Biochemist: The target is a DUF366 domain-containing protein from Bdellovibrionales, with this sequence: MRMETSFIEKKFAYDGSQLRSLFAYLDHGILGPSIVSWVGACSIPFDHMVDGEDLLEKAVIQSDEMLHFIIEVFDRDLFSGVALQRLFASIAKDYVQTHGKGLLTGKSVRRDGDDIYLDTKKLSISIATRSPVSVMVHFAMNVTNKGTPVETLSLQDLQLDPVRVAEDLMSLFRREFESITIATQKVRPVP

The starting minibinder is: GEEERKRRLFEELGEIYEKLRKALDKFRPKMEESDAEKIAFLIVLAKNHLDAYERGAYILDLEKVKSIIRQLREIIAYLERKYG

Computed backbone of the complex, before any changes:
Amino acid sequence: MRMETSFIEKKFAYDGSQLRSLFAYLDHGILGPSIVSWVGACSIPFDHMVDGEDLLEKAVIQSDEMLHFIIEVFDRDLFSGVALQRLFASIAKDYVQTHGKGLLTGKSVRRDGDDIYLDTKKLSISIATRSPVSVMVHFAMNVTNKGTPVETLSLQDLQLDPVRVAEDLMSLFRREFESITIATQKVRPVP
Amino acid sequence: GEEERKRRLFEELGEIYEKLRKALDKFRPKMEESDAEKIAFLIVLAKNHLDAYERGAYILDLEKVKSIIRQLREIIAYLERKYG
């Protein structure tokens, strides 16, 4: 089944409740493998956290404005979901390196697993997890640094328009997902 | 032979997939969320296997396809009993 992409024009806060099976289908009518994106605040209460390190640290995740992505794929294991999370982070890192300006001038962004940094400033957060029917990824990038508890990197710092970033990243990721799917179909098994 | 059995299996999957799609359209407005989730999952799962067969994939899990067909039949019968 072909992956669908959608930028959701309505702004709403991500509070973790959106990371649930069939979010794109039940809320936006998008059935099947998908990546959806929107701009909104991020405020994850403790009872919505799924990351074990965040739970152990009792971390607070807050930002006034992030570019959110939710990826949902089916009939895949969590390992594949984490791999897709890292692929998305790699695509995002390459995109930001290629198109970013401002604070990026004369510098290189780096990816460490699913995290993207300029020096010590973190651009993104993400989590890969399972739902009852799918594997899901939430990935978010700071649009501005407002409301973050520490010094962060943002798309504003890099002079990048969040809507253009969203549309480009969703298109690139869909193309990679389709290419991976086709690659699994073009191989014969070995003895 | 084996190729004929495979072809018939995927024809059966295609037929019951379409039956479930129609049931989803018919019952969706009054369907409980948990039922809608299960149907949506099974539709996507079935379509992925149909697409792989149509594209000539070398690796096909025929036992998984048989399992999907059983699940599709069970859920259709359940929905007709509950919402029909």
């Amino acid at each position: 089944m072909r992956m669908e992409t959608s930028f959701i024009e309505k702004k709403f806060a991500y509070d973790g409740s959106q990371l649930r099976s069939l979010f794109a289908y039940l809320d936006h009518g998008i059935l099947g493998p998908s990546i959806v994106s929107w701009v909104g605040a991020c405020s994850i209460p403790f009872d919505h956290m799924v990351d074990g390190e965040d739970l152990l640290e009792k971390a607070v995740i807050q930002s006034d404005e992030m570019l959110h992505f939710i990826i949902e794929v089916f009939d895949r294991d969590l390992f594949s979901g984490v791999a897709l999370q890292r692929l998305f982070a790699s695509i995002a890192k390459d995109y930001v390196q290629t198109h970013g300006k401002g604070l990026l001038t004369g510098k290189s962004v780096r990816r460490d697993g699913d995290d993207i940094y300029l020096d010590t400033k973190k651009l993104s957060i993400s989590i890969a997890t399972r739902s009852p029917v799918s594997v899901m990824v939430h990935f978010a990038m700071n649009v501005t640094n407002k409301g973050t508890p520490v010094e962060t990197l943002s798309l504003q710092d890099l002079q990048l328009d969040p809507v253009r970033v969203a549309e480009d990243l969703m298109s690139l990721f869909r193309r990679e997902f389709e290419s991976i799917t086709i690659a699994t179909q073009k191989v014969r098994p070995v003895p | 032979g084996e190729e004929e059995r495979k072809r018939r299996l995927f024809e059966e999957l295609g037929e019951i997939y379409e039956k479930l799609r129609k049931a989803l359209d018919k019952f969706r407005p009054k369907m409980e969320e948990s039922d809608a989730e299960k149907i949506a999952f099974l539709i996507v799962l079935a379509k992925n296997h149909l697409d792989a067969y149509e594209r000539g994939a070398y690796i096909l899990d025929l036992e998984k396809v048989k399992s999907i067909i059983r699940q599709l039949r069970e859920i259709i019968a359940y929905l007709e009993r509950k919402y029909g």

Structural biologist: Every structure and binding outcome here is a prediction from a modelled interface, not a measurement.

Biochemist: The first trial is p.Arg28Phe/p.Ala40Leu/p.Val44Ile/p.Ala57Leu. What do those binder residues touch, and what happens?

Structural biologist: Arg28 meets target Tyr25, and Ala40 target Leu22 and Tyr25. Val44 rests against target Met1, Leu31, Gly32 and Phe74, and Ala57 against target Gln185. The set is predicted to be damaging, so the start remains the reference, our running best. The leucines add target Leu31 and Lys186, but contacts with target Leu26 and Pro189 disappear. No single mutation can be blamed.

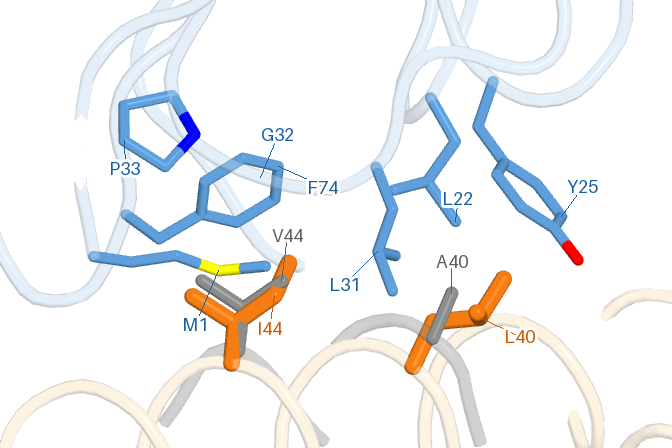
Binder p.Val44Ile/p.Ala40Leu near target Leu22, Leu31 and Phe74, with old side chains gray, new ones orange and target residues blue. In every panel, a dashed line is a polar contact in that particular model; some don't hold up in repeat predictions, and the text doesn't count them.

Biochemist: What about p.Arg28Val/p.Ala40Trp/p.Leu45Asn/p.Tyr58Asp?

Structural biologist: Arg28 and Ala40 share target Tyr25, Leu45 touches target Asp75, and Tyr58 lies along target Gln185 through Arg188. This is predicted to be severely damaging. No reliable binding arrangement emerges, so crowding by tryptophan is only a guess.

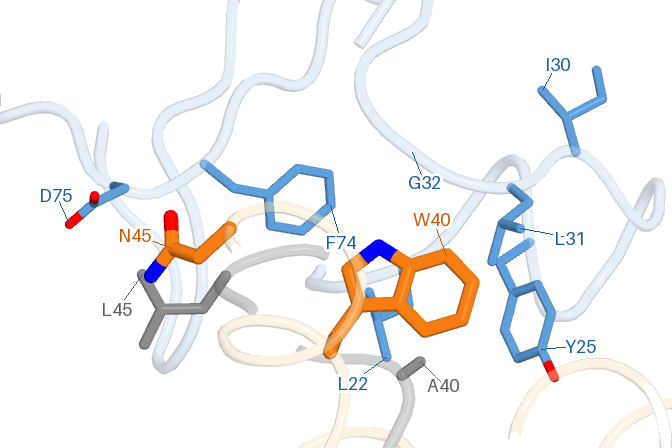
Binder p.Ala40Trp/p.Leu45Asn with target Leu22, Tyr25 and Asp75.

Biochemist: And p.Arg28Leu alone, where the first helix meets target Tyr25?

Structural biologist: It is predicted to be tolerated, leaving the reference unchanged. Leucine still touches the ring, which suggests the contact needs no positive charge.

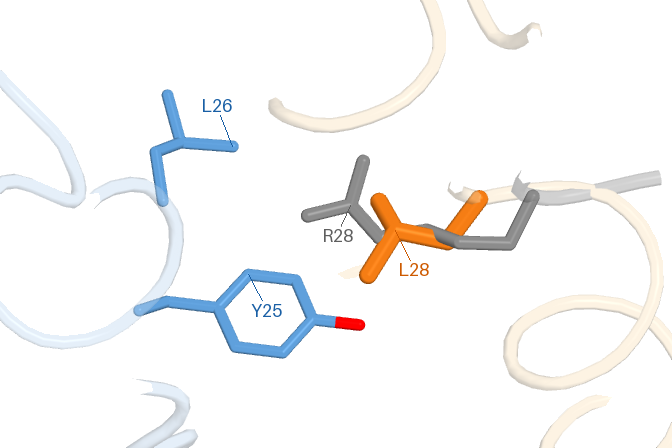
Binder p.Arg28Leu beside target Tyr25 and Leu26.

Biochemist: In the binder's loop, Ile59 touches target Pro189. What does p.Ile59Asn do?

Structural biologist: That mutation is predicted to be advantageous and enters the reference. Asparagine hydrogen-bonds to the backbone of target Thr184, so an amide probably suits this accessible stretch of backbone better than a hydrocarbon does.

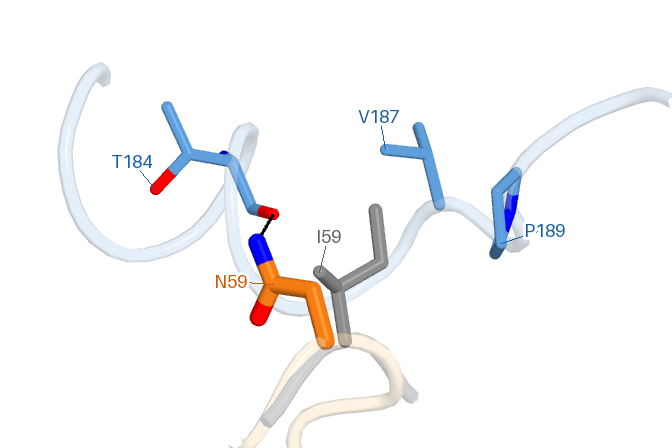
Binder p.Ile59Asn with target Thr184, Val187 and Pro189.

Biochemist: How does p.Phe41Val/p.Asp51Leu/p.Ala52Val/p.Ala57Leu fare?

Structural biologist: Phe41 contacts target Val133, and Asp51 hydrogen-bonds to the backbone of target Met1. Ala57 touches target Gln185, which Ala52 only grazes. The combination is predicted to be strongly damaging. Leu51 touches target Met1 but cannot make that bond. Binder Glu33 also loses its salt bridge to target Arg20, and binder Tyr58 its backbone bond to target Gln185. Those polar losses may outweigh the added packing.

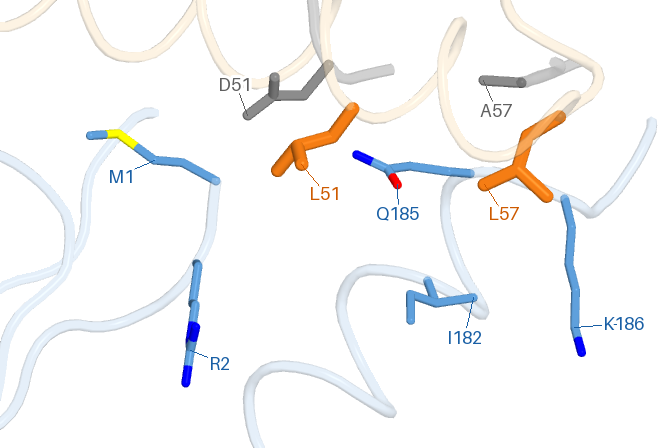
Binder p.Asp51Leu/p.Ala57Leu near target Met1, Ile182 and Gln185.

Biochemist: Next is p.Glu37Thr/p.Lys47Phe/p.Gly56Leu/p.Tyr58Trp.

Structural biologist: Glu37 hydrogen-bonds to target Ser21, Lys47 leans on target Met1, Gly56 has no consistent partner, and Tyr58 follows target Gln185 through Arg188. Together the mutations are predicted to be severely damaging. Thr37 lacks the serine bond, and Trp58 keeps its backbone bond but packs only against target Arg188. Binder Asn48 and Asn59 lose their hydrogen bonds too, so the cost may be spread widely.

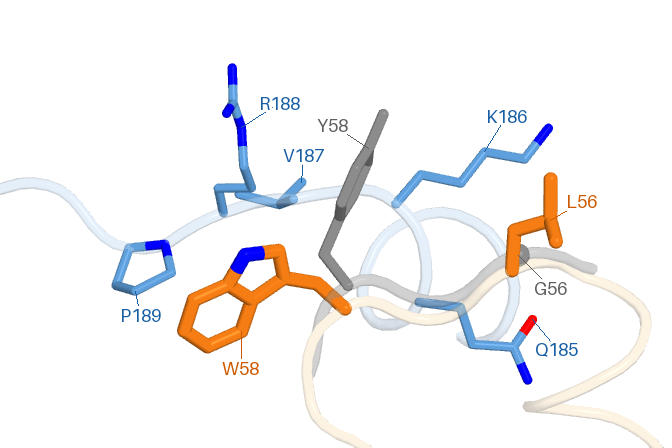
Binder p.Tyr58Trp/p.Gly56Leu alongside target Gln185 through Pro189.

Biochemist: Binder Asn48 hydrogen-bonds to the backbone of target Met1. What happens with p.Asn48Arg?

Structural biologist: It is predicted to be damaging. Arginine trades that bond for a salt bridge to target Asp75, but also approaches target Arg76. Repulsion and the lost bond plausibly cost more than the bridge returns.

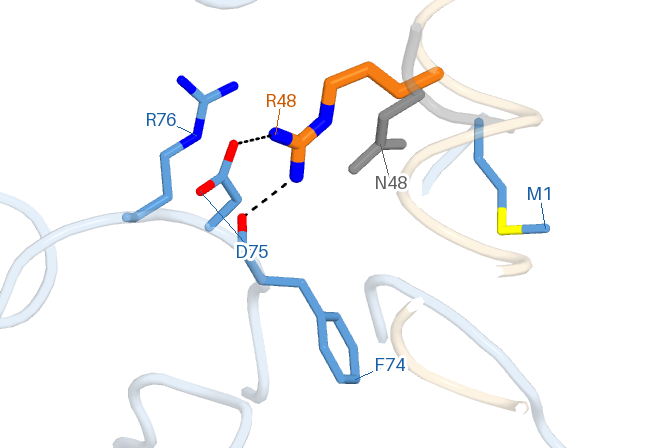
Binder p.Asn48Arg with target Met1, Asp75 and Arg76.

Biochemist: And p.Val44Phe, where the second helix sits against target Met1 and Phe74?

Structural biologist: This one is predicted to be strongly damaging. The ring additionally reaches target Pro33 and Asp75, while binder Phe41 and Leu45 lose packing and binder Asn48 loses its hydrogen bond. The bulk probably shifts the helix out of place.

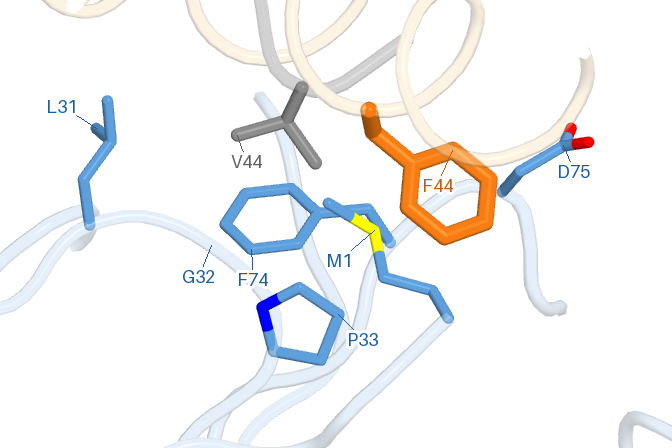
Binder p.Val44Phe among target Met1, Pro33, Phe74 and Asp75.

Biochemist: In this reference, binder Arg28 only brushes target Tyr25 and Leu26. What about p.Arg28Ile?

Structural biologist: Isoleucine is predicted to be tolerated and isn't kept. It settles against target Tyr25, as leucine does, again suggesting a permissive position.

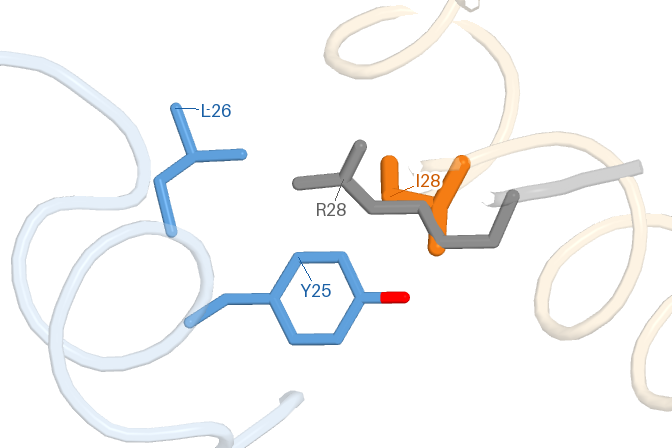
Binder p.Arg28Ile beside target Tyr25 and Leu26.

Biochemist: What does p.Phe41Tyr do, given that the phenylalanine rests on target Val133?

Structural biologist: It is predicted to be tolerated, and the reference stands. The ring keeps that contact, and the hydroxyl appears to add nothing useful.

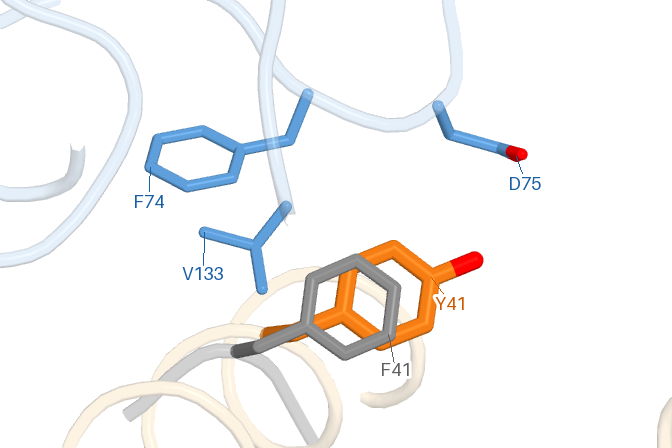
Binder p.Phe41Tyr with target Phe74, Asp75 and Val133.

Biochemist: How about p.Ala40Val, on the second helix facing target Leu22 and Tyr25?

Structural biologist: Valine is predicted to be strongly advantageous and joins Asn59 in the reference. It keeps both contacts and adds target Leu31 and Phe74, apparently filling a hydrophobic hollow that alanine leaves partly empty. Leucine and tryptophan may be too large, but they appear only alongside other mutations, so that is uncertain.

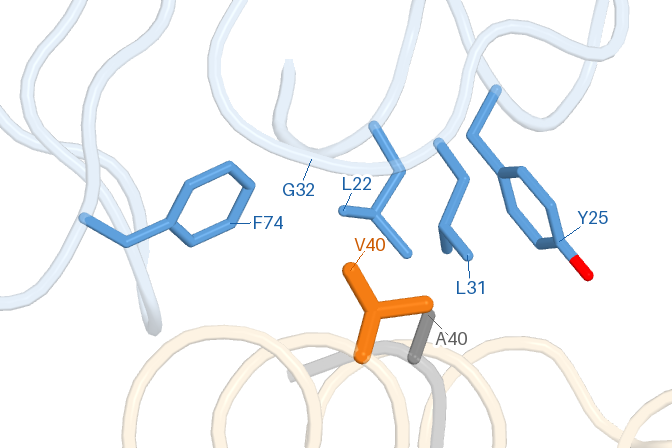
Binder p.Ala40Val among target Leu22, Tyr25, Leu31 and Phe74.

Biochemist: On the binder's third helix, Lys64 hardly reaches target Asp75. What about p.Lys64Arg?

Structural biologist: The swap is predicted to be tolerated and isn't adopted. Arginine forms a salt bridge with the aspartate, perhaps offset by the cost of shedding water from both charges.

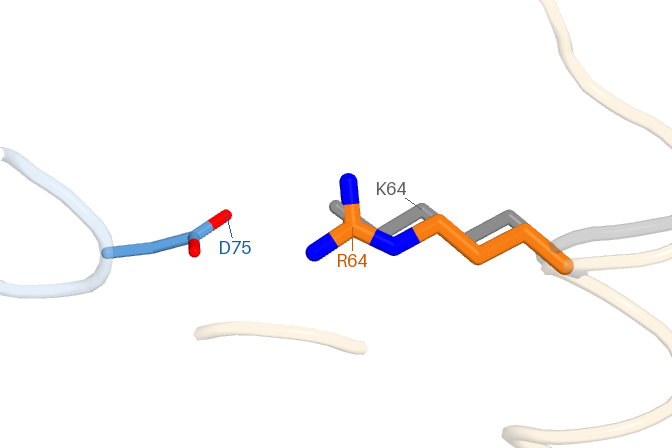
Binder p.Lys64Arg near target Asp75.

Biochemist: Then comes p.Leu20Ala/p.Arg28Leu/p.Leu45Val/p.Lys64Arg.

Structural biologist: Binder Leu20 has no consistent target contact, while Arg28 now touches target Tyr25 and hydrogen-bonds to its backbone. Leu45 meets target Asp75, which Lys64 skims. The set is predicted to be advantageous, and all four enter the reference. Ala20 still has no steady partner, Leu28 and Val45 keep the packing, and Arg64 forms its salt bridge. Since Leu28 and Arg64 each change little alone, the contacts don't explain the gain.

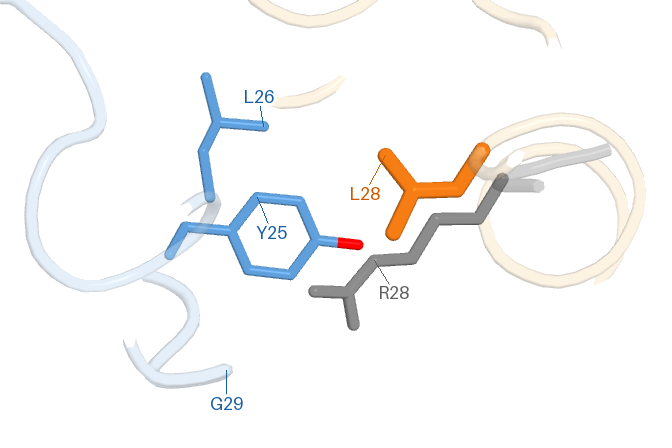
Binder p.Arg28Leu with target Tyr25, Leu26 and Gly29.

Biochemist: What follows from p.Glu37Ile/p.Asp51Trp/p.Asn59Met/p.Arg64Asn?

Structural biologist: Glu37 hydrogen-bonds to target Ser21, Asp51 to the backbone of target Met1, and Asn59 now to that of target Val187. Arg64 pairs with target Asp75. Replacing them is predicted to be severely damaging. All those polar links vanish, although Ile37, Trp51 and Met59 still touch the target. Nonpolar contact seems a poor substitute, though the individual costs are unknown.

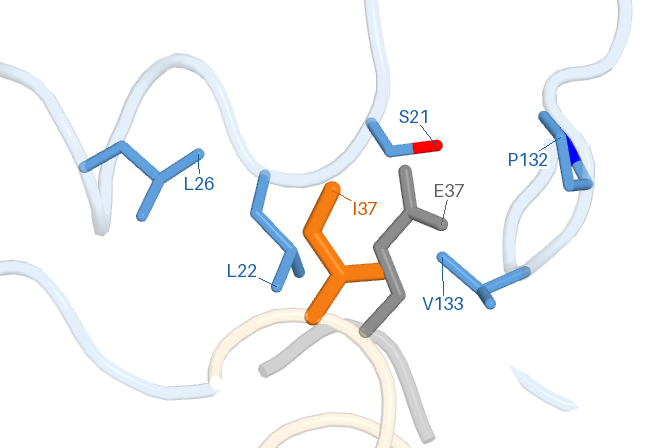
Binder p.Glu37Ile near target Ser21, Leu22 and Val133.

Biochemist: Binder Tyr58 bonds backbone to backbone with target Gln185 and lies against target Lys186 and Arg188. What about p.Tyr58Asn?

Structural biologist: It is predicted to be tolerated, and tyrosine stays. Asparagine gives up target Arg188 but keeps the rest, while binder Asn59 gains a bond to the backbone of target Thr184. The backbone pairing may matter more than the ring.

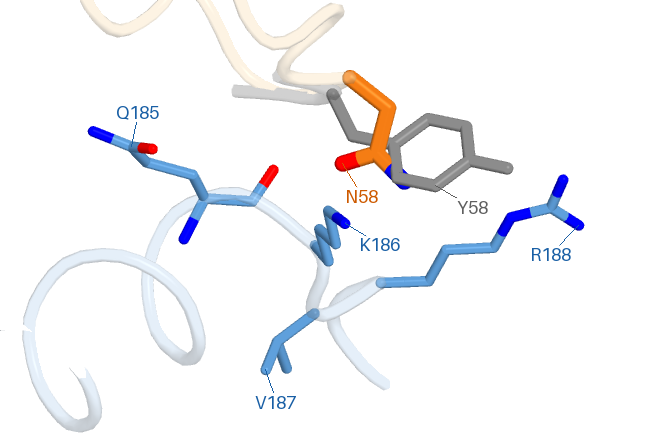
Binder p.Tyr58Asn alongside target Gln185 through Arg188.

Biochemist: And p.Arg21Met, where the binder's first helix touches target Leu31?

Structural biologist: Methionine is predicted to be tolerated, with no change of reference. It keeps the contact, presumably standing in for arginine's hydrocarbon stem.

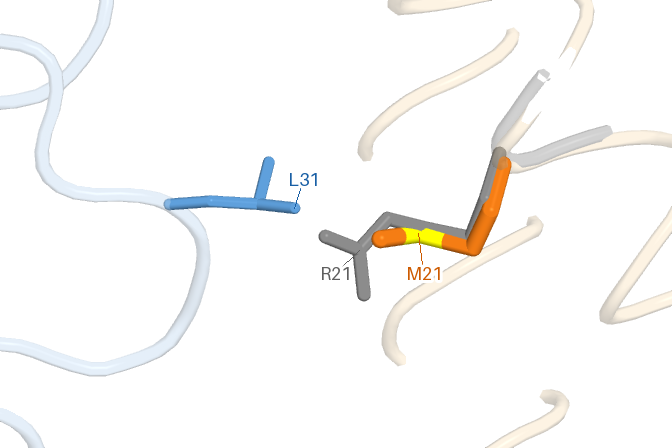
Binder p.Arg21Met beside target Leu31.

Biochemist: What does p.Asn48Ser do, at the residue bonded to the backbone of target Met1?

Structural biologist: It is predicted to be tolerated and isn't carried forward. Serine preserves the hydrogen bond, which may explain why it fares better than arginine.

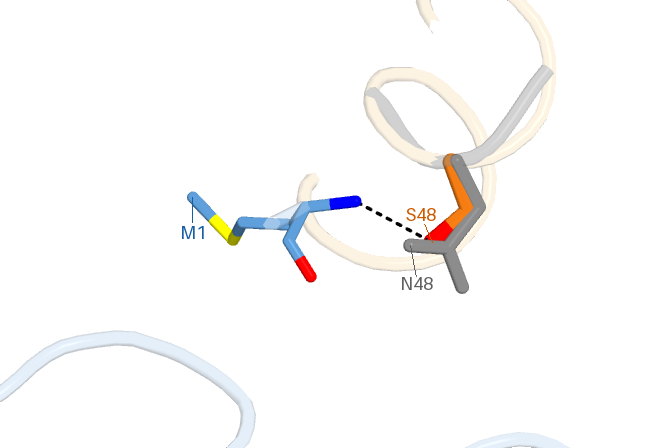
Binder p.Asn48Ser beside target Met1.

Biochemist: Which design is best overall?

Structural biologist: The one carrying p.Leu20Ala/p.Arg28Leu/p.Ala40Val/p.Leu45Val/p.Ile59Asn/p.Lys64Arg. It is predicted to bind far better than the start, with a confidently modelled interface. Its sequence is: GEEERKRRLFEELGEIYEKARKALDKFLPKMEESDAEKIVFLIVVAKNHLDAYERGAYNLDLERVKSIIRQLREIIAYLERKYG

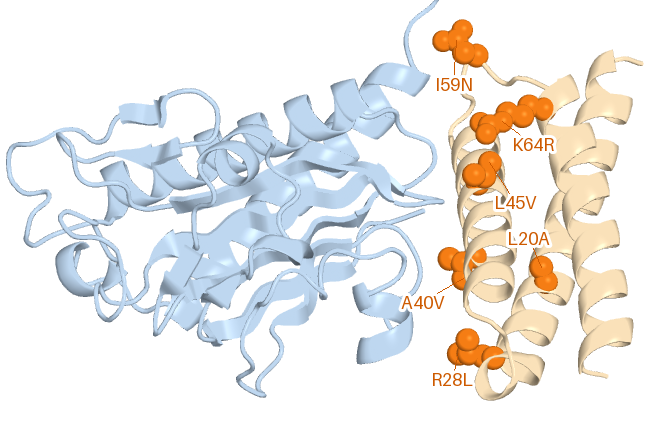
The whole final complex, with the target pale blue, the binder pale orange and side chains that differ from the start as orange spheres.

Biochemist: So what does this target want from a binder?

Structural biologist: The predictions favor compact hydrophobic side chains on the second helix: Val40 against target Leu22, Tyr25, Leu31 and Phe74, and Val44 against target Met1 and Phe74. Either phenylalanine or tyrosine at binder position 41 can cover target Val133.

Around that core, they favor polar partners: asparagine at binder position 59 for the target backbone around Thr184 and Val187, and asparagine or serine at 48 for that of target Met1. Binder Glu37, Asp51 and Arg64 look worth keeping, though that evidence comes from combined mutations. Binder positions 21, 28 and 58 accept some variety where their packing or backbone pairing survives.

They disfavor a bulky ring at binder position 44, arginine at 48 near target Arg76, and wholesale replacement of polar links with hydrophobic contacts.